Mutating a minibinder against a plant glutaredoxin

The binder covers a patch of loops and helices on a glutaredoxin from Pentapetalae. A cysteine, a glycine and a phenylalanine lie in a row where a loop enters a helix. Around them are a lysine, an arginine, a loop bearing tryptophan, proline and threonine, and another helix that presents an aspartate.

Target sequence: MIYMKGVPDLPRCGFSSLAVRVLKEYSIPISARNILENVELKNAVKAYSNWPTFPQIFIKGEFIGGSDIILNMHQNGELKEKLKDIMGGSEKAE

The starting design, a helical minibinder of 92 residues: SLLRSLLRMLKLARKIFEVAEEFAKTRSPSAKRRARRLANELLEKYDDPVFKRFATMVKMALGMPPEYMPEDLEEITAKYKFLKEKVRRANQ

Predicted complex (target, then binder):
Amino acid sequence: MIYMKGVPDLPRCGFSSLAVRVLKEYSIPISARNILENVELKNAVKAYSNWPTFPQIFIKGEFIGGSDIILNMHQNGELKEKLKDIMGGSEKAE
Amino acid sequence: SLLRSLLRMLKLARKIFEVAEEFAKTRSPSAKRRARRLANELLEKYDDPVFKRFATMVKMALGMPPEYMPEDLEEITAKYKFLKEKVRRANQ
């Protein structure tokens, strides 16, 4: 799940755009909620995670972080490890 | 001391934020270079992970398309406010 500004096909924030681009490298389903549509959702997610910014990425119900954290995890291989159980045995189609 | 280190980091973070706001308004190449230089100074000089993430976020935003800047600046502002609160709590 990603709580973001915009939707995956039309991000409204560069940080949200980057997070989606990183997640798309893994051939996984992306559930997204656009927090710009719903202030109550925006405030509830911030309160739940205790995190002040968007996007906010959750994997298997665990809050992971924002776009800078997920990018770093992508670059050091930790994100692949976190997602291995979700990936359908192929990370990309050629 | 820890508090003095946090105050120095916050002073640098404020400079970063002010130049980032200037860049958001003007798109000046000189403001972009100054903001990047200040962000790199924080990353090189200090080890606090929350301040380092702020500097990283600013550097990321400097390279993003200008149509994202209003929302990106809002996120940078939110993180800067979080840094101020961190230091305020440490000063109690």

All structures and binding effects described here are computed, not measured.

The binder meets the target with helix 3, helix 4 and the loop between them. Its Met57, Met60, Ala61 and Ile76 gather around target Phe15, while glutamates on helix 4 face target Lys5. Each mutant is made from, and compared with, the current lead, meaning the best design so far. Residues belong to the binder unless identified as the target's.

The first mutant combines Glu71Trp, Asp72His and Ala78Gln on helix 4. Glu71 forms a salt bridge with target Lys5, Asp72 hydrogen-bonds to the backbone of target Gly14, and Ala78 grazes target Pro52 and Thr53. If these mutations are made, predicted binding is far poorer. No reliable bound arrangement emerges. Trading two acids for bulky rings may be responsible, but the effects cannot be separated.

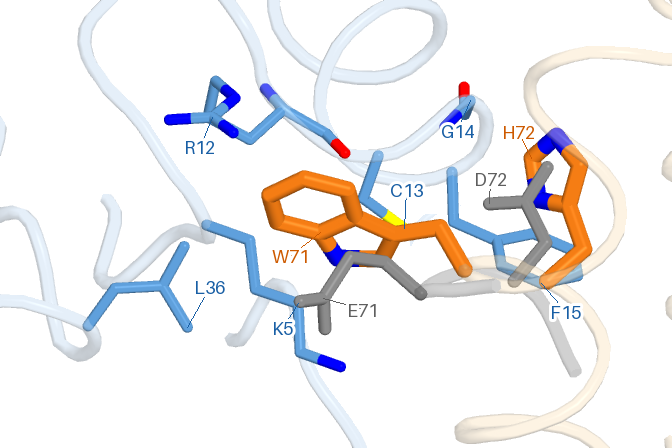
Glu71Trp and Asp72His are laid onto the earlier pose near target Lys5, Cys13 and Gly14, with old side chains gray, new ones orange and target residues blue. Dashes in these pictures mark polar contacts in a single prediction; the text goes by what most predictions agree on, which may be fewer bonds.

Leu7Lys changes a helix 1 residue that has no lasting contact with the target. Its predicted annotation is affinity-neutral. The lysine makes no lasting contact either, which probably explains the indifference, and Leu7 stays.

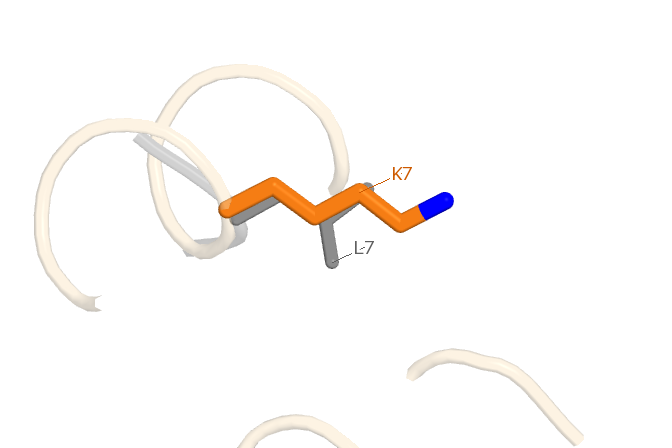
Leu7Lys is shown with no target residue close enough to draw.

Met64Leu alters the connecting loop, where methionine rests against target Gly14 and Phe15. When it is introduced into the current lead, modelled binding declines. Leucine keeps target Gly14 but loses target Phe15, although Asp72 now also packs against that glycine. A shorter, branched side chain may cover this surface less well.

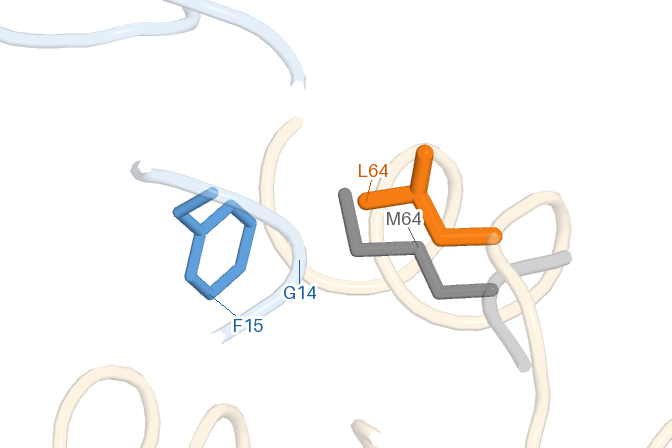
Met64Leu is shown beside target Gly14 and Phe15.

Asp72Glu lengthens an acid that lies against target Cys13 and Phe15 and hydrogen-bonds to the backbone of target Gly14. If this mutation is made, binding is expected to be far poorer. The binder can no longer be placed with confidence. Backbone NH groups at the start of a helix are good partners for a carboxylate, and since the charge is unchanged, the likely problem is that an extra methylene does not fit.

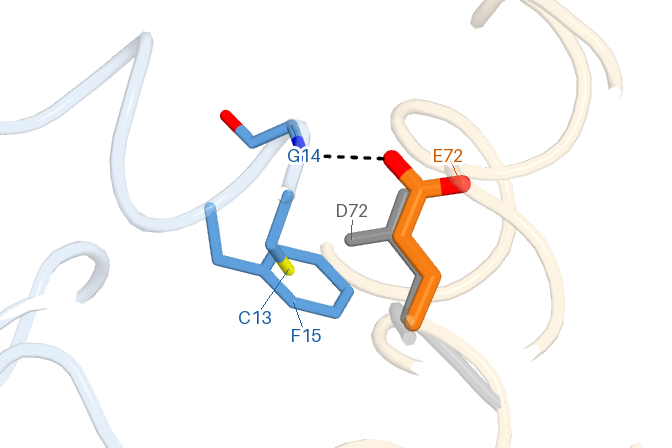
Asp72Glu is shown with target Cys13, Gly14 and Phe15.

Tyr68Met, Glu71Lys and Glu75Gly come together. Tyr68 covers target Arg12, Cys13, Gly14 and Ser17, both glutamates pair with target Lys5, and Glu75 also hydrogen-bonds to the backbone of target Phe54. The computed annotation is strongly affinity-reducing. There is no dependable complex to inspect, but removing two negative charges and adding a positive one beside a target lysine is plausibly unfavorable.

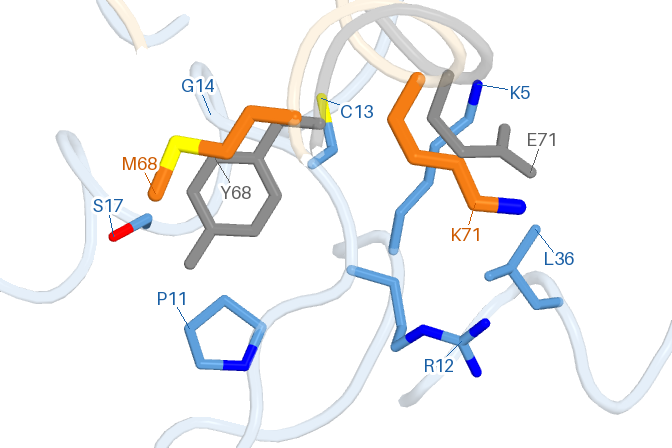
Tyr68Met and Glu71Lys are overlaid on the earlier pose near target Lys5, Arg12, Cys13 and Ser17.

Glu75Lys, on its own, reverses the charge of a residue that bridges to target Lys5, bonds to the backbone of target Phe54 and lies against target Phe15 and Thr53. When it enters the current lead, predicted binding declines sharply. The binder's position becomes uncertain. Lysine would probably repel target Lys5, and its side chain cannot accept the backbone hydrogen bond.

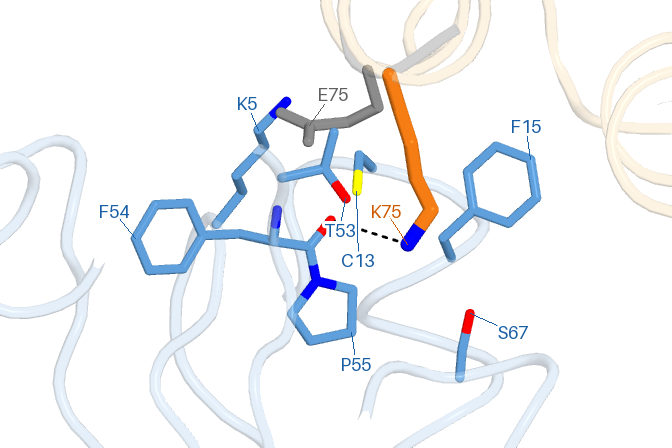
Glu75Lys is shown among target Lys5, Phe15, Thr53 and Phe54.

The next mutant carries Arg53Tyr and Ala61Tyr on helix 3 and Phe82Met on helix 4. Arg53 touches target Trp51, Asp68 and Ile69, Ala61 touches target Phe15, and Phe82 touches target Pro52. If all three are made, binding is expected to be poorer. Tyr53 loses target Trp51, Tyr61 only brushes target Phe15, and Tyr68 slips off target Ser17. Met82 gains target Trp51 and Ala78 settles against target Pro52, so the losses may outweigh the gains, with no single mutation clearly responsible.

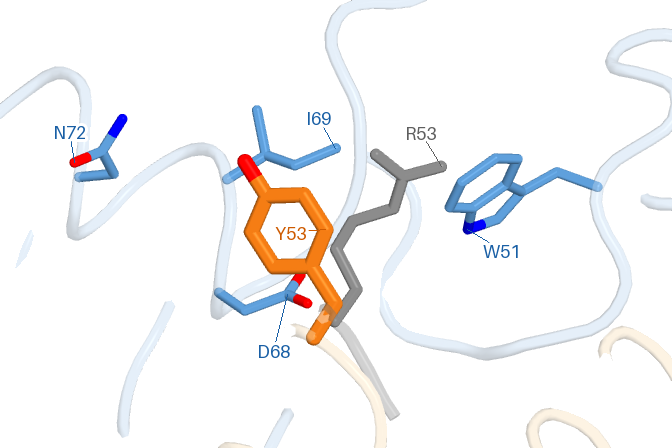
Arg53Tyr is shown with target Trp51, Asp68 and Ile69.

Tyr68Glu puts an acid in place of the helix 4 ring that spans target Arg12, Cys13, Gly14 and Ser17. The prediction marks it as strongly affinity-reducing. No trustworthy binding geometry remains. Even with a target arginine nearby, a carboxylate seems a poor substitute for the ring's broad packing surface.

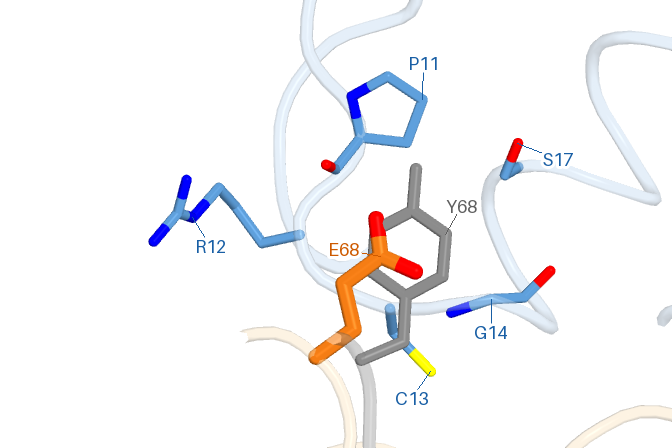
Tyr68Glu is shown beside target Arg12, Cys13, Gly14 and Ser17.

Met64Phe returns to the loop methionine that rests on target Gly14 and Phe15. When it is introduced, modelled binding improves. Phenylalanine keeps both contacts and extends to target Leu18, probably burying more nonpolar surface. This mutant replaces the starting design as the current lead.

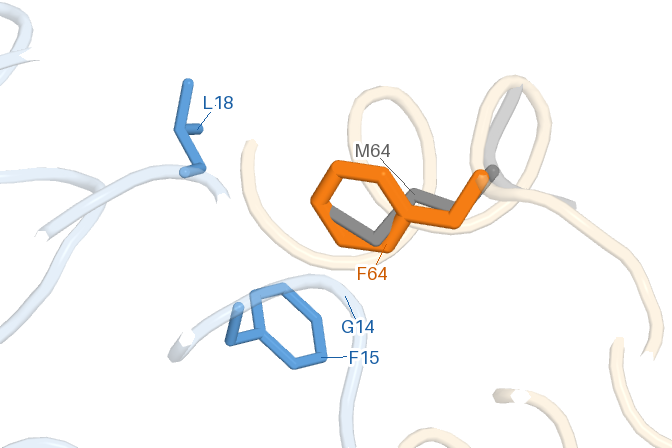
Met64Phe is shown with target Gly14, Phe15 and Leu18.

Glu71Gln, Glu74Asp and Lys79Met all lie on helix 4. Both glutamates form salt bridges with target Lys5, while Lys79 only skims target Trp51 and Thr53 in the current lead. If these mutations are made, predicted binding is far better, and all three are carried forward.

Gln71 exchanges the salt bridge for a hydrogen bond to target Lys5, keeps its backbone hydrogen bond to that residue and adds packing on target Arg12. Asp74 preserves its salt bridge. Met79 settles onto target Trp51 and Thr53, while Met57 gains target Thr53 and Phe82 gains target Trp51. Methionine plausibly suits this loop because it can be buried without stripping water from a charge, but this mutant alone cannot assign the credit.

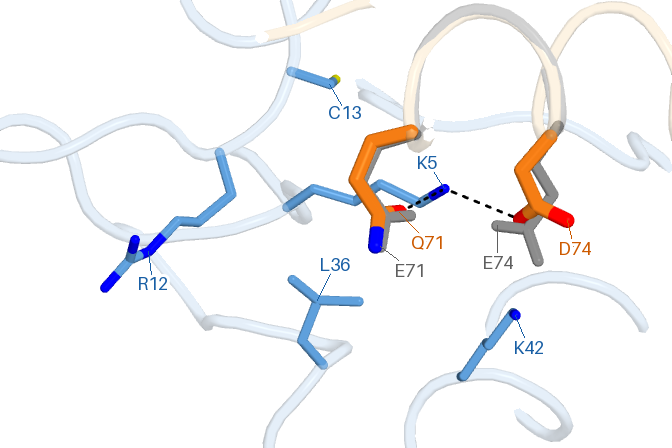
Glu71Gln and Glu74Asp are shown near target Lys5, Arg12, Cys13 and Lys42.

Tyr68Trp, Asp72Phe and Met79Val follow. Tyr68 lies over target Arg12 and its neighbors, Asp72 now bonds to the backbone of both target Gly14 and Phe15, and Met79 rests on target Trp51 and Thr53. The predicted annotation is strongly affinity-reducing. The complex is too uncertain to read contacts from. Phe72 is a reasonable suspect, being large and unable to make those bonds, though the other mutations may contribute.

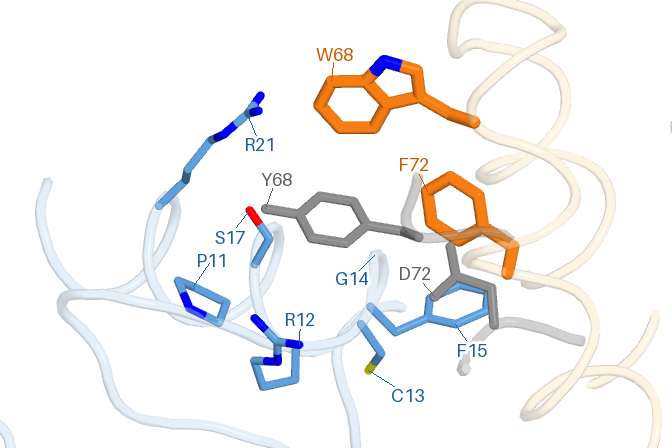
Asp72Phe and Tyr68Trp are shown with target Arg12, Cys13, Gly14 and Phe15.

Another mutant joins Arg53Trp, Met60Ile and Gln71Leu. In the current lead, Arg53 forms a salt bridge with target Asp68, Met60 touches target Phe15, Ser67 and Asp68, and Gln71 hydrogen-bonds to target Lys5. When the three are introduced, computed binding declines steeply. Trp53 lies on target Trp51 and Thr53 with no salt bridge, Ile60 keeps only target Asp68, and Leu71 only target Arg12. Met57 and Met79 change partners, and Asp74 parts from target Lys5. The cost probably reflects lost polar bonds and lost packing together.

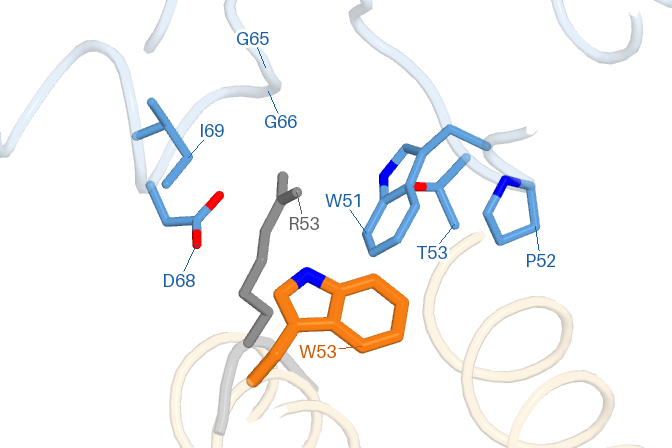
Arg53Trp is shown among target Trp51, Thr53, Asp68 and Ile69.

Gln71Phe changes only the glutamine, which bonds to target Lys5 and lies against target Arg12 and Cys13. If it is made, binding is expected to be poorer. The ring keeps the packing and reaches target Leu36, but the hydrogen bonds to target Lys5 disappear, as does the Asp74 salt bridge. Extra nonpolar contact apparently does not repay the lost polar bonds.

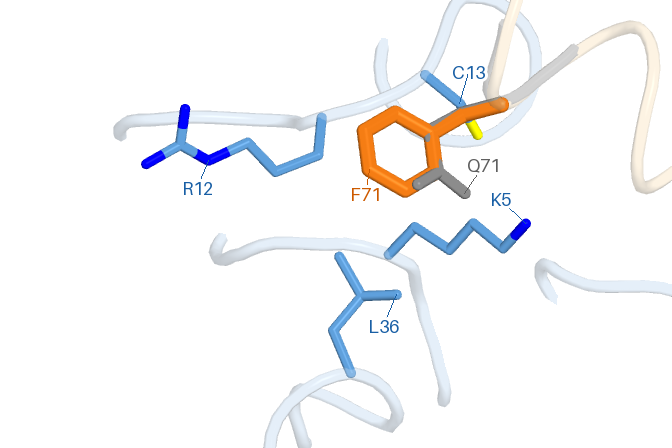
Gln71Phe is shown with target Lys5, Arg12, Cys13 and Leu36.

Arg53Tyr, Asp72Leu and Glu75Gln each remove a charge. Arg53 pairs with target Asp68, Asp72 bonds to the backbone of target Gly14 and Phe15, and Glu75 engages target Lys5 and Phe54. The computation classes the set as strongly affinity-reducing. It yields no convincing placement of the binder. That agrees with the sensitivity of positions 72 and 75 in the single mutants, without showing what Glu75Gln would do alone.

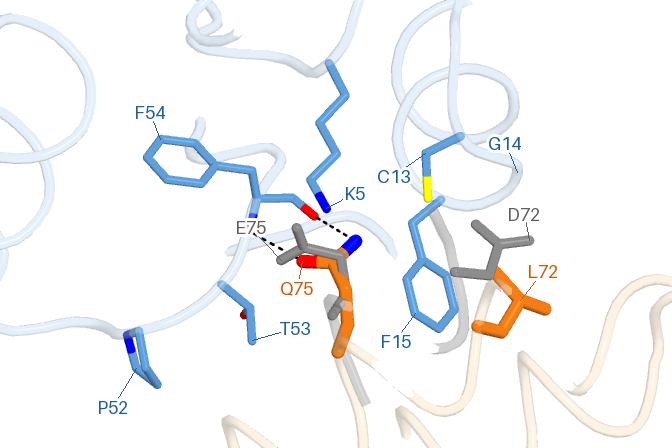
Glu75Gln and Asp72Leu are shown near target Lys5, Gly14, Phe15 and Phe54.

Asp72Gly removes the side chain that bonds to the backbone of target Gly14 and Phe15. When it is introduced, predicted binding declines. Gly72 makes only glancing contact with target Cys13 and Phe15, Phe64 loses target Leu18, and Gln71 loses its backbone bond to target Lys5. A defined complex survives, unlike with glutamate in the earlier lead, so a gap here may be easier to tolerate than an oversized side chain.

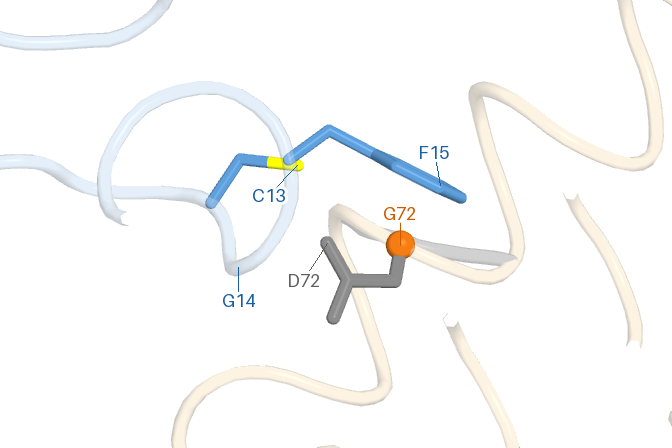
Asp72Gly is shown beside target Cys13, Gly14 and Phe15.

Asp74Glu restores the original residue at a position that forms a salt bridge with target Lys5. If it is made, binding is expected to be comparable. Glutamate makes the same bridge, and the current lead keeps Asp74. The earlier large gain therefore probably came from Glu71Gln, Lys79Met or both.

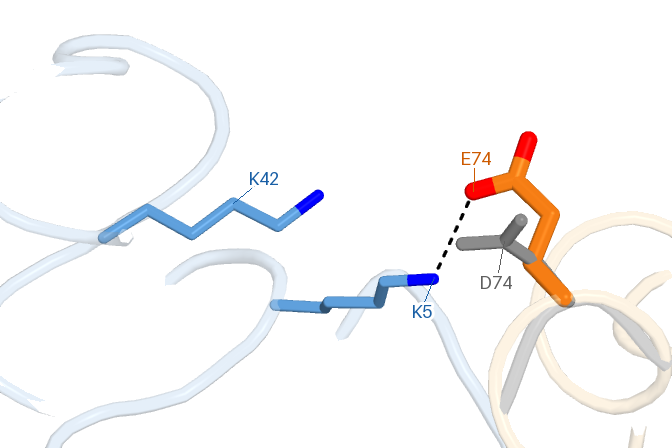
Asp74Glu is shown with target Lys5 and Lys42.

Asp74Gly takes away that same partner of target Lys5 altogether. Its predicted annotation is affinity-neutral. Glycine has no persistent target contact, so this salt bridge seems to add little, perhaps because Gln71 and Glu75 already engage the lysine. The current lead is unchanged.

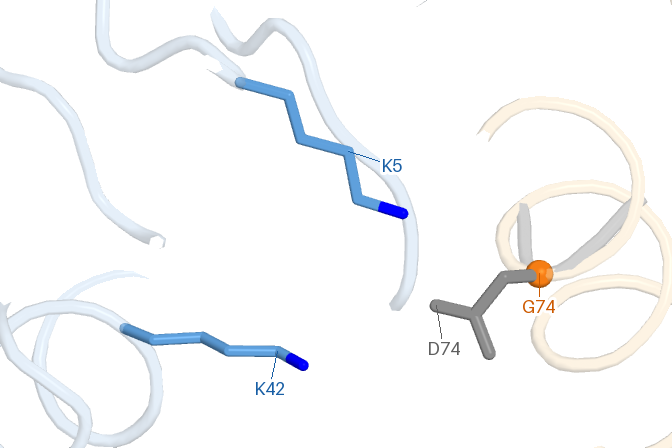
Asp74Gly is shown with target Lys5 and Lys42.

Arg53Lys, Ala78Asn and Phe82Leu are made together. Arg53 touches target Trp51 and Ile69 while pairing with target Asp68, Ala78 grazes target Pro52 and Thr53, and Phe82 lies on target Trp51 and Pro52. When they enter the current lead, modelled binding declines. Lys53 keeps the salt bridge but loses target Ile69, Asn78 and Leu82 retain their predecessors' partners, and Gln71 gains target Leu36. These modest changes do not clearly explain the result.

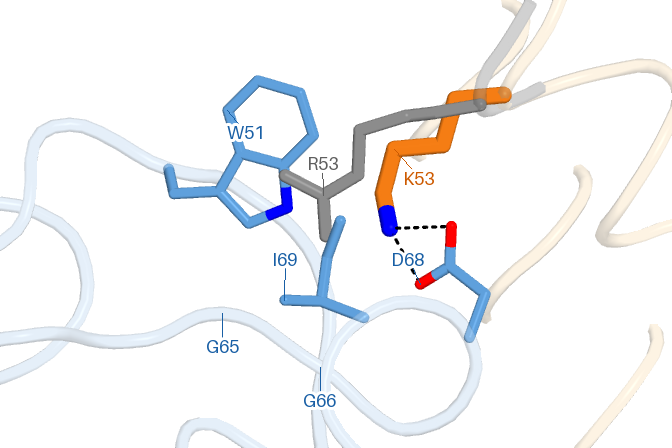
Arg53Lys is shown near target Trp51, Asp68 and Ile69.

Phe64Leu replaces the loop ring that covers target Gly14, Phe15 and Leu18. If it is made, predicted binding is poorer. Leucine touches target Gly14 and Phe15 but falls short of target Leu18, and Asp72 again adds packing on target Gly14. As with Met64Leu, insufficient reach is the likely reason.

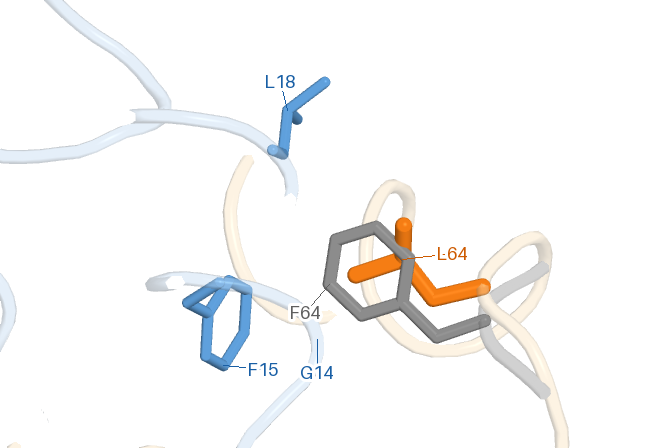
Phe64Leu is shown with target Gly14, Phe15 and Leu18.

The best design overall carries Met64Phe, Glu71Gln, Glu74Asp and Lys79Met. It is predicted to bind far better than the starting design, and its interface is modelled with confidence.

Final sequence: SLLRSLLRMLKLARKIFEVAEEFAKTRSPSAKRRARRLANELLEKYDDPVFKRFATMVKMALGFPPEYMPQDLDEITAMYKFLKEKVRRANQ

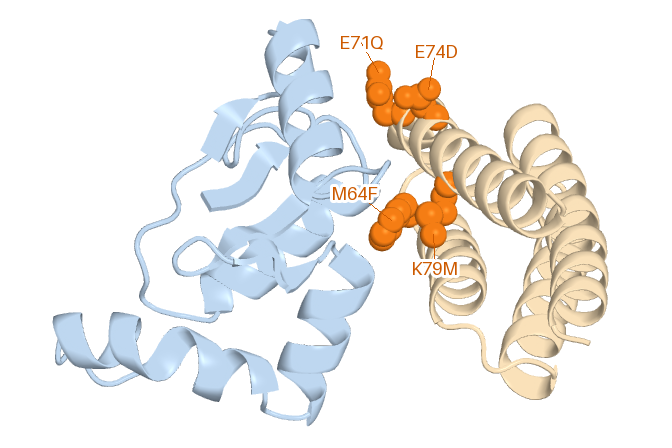
The final complex is shown with the target pale blue, the binder pale orange and the side chains that differ from the start as orange spheres.

Against this target, the predictions favor two precisely placed acids on helix 4: aspartate at 72 for the backbone of target Gly14 and Phe15, and glutamate at 75 for target Lys5 and the backbone of target Phe54. They also favor broad aromatic side chains, with tyrosine at 68 across target Arg12, Cys13 and Gly14, and phenylalanine at 64 reaching target Leu18. A hydrogen-bonding glutamine at 71 and a methionine at 79 against target Trp51 and Thr53 are favored as a pair. The best design retains nonpolar Met57, Met60, Ala61 and Ile76 around target Phe15, Arg53 beside target Asp68, and Phe82 on target Trp51 and Pro52, though none of these is tested alone.

The predictions disfavor lengthening or removing the side chain at 72, a positive charge at 75, an acid at 68, leucine at 64 and a nonpolar replacement at 71. Positions 7 and 74 tolerate the mutations tried, and position 74 shows that a salt bridge visible in a model may contribute little to predicted binding.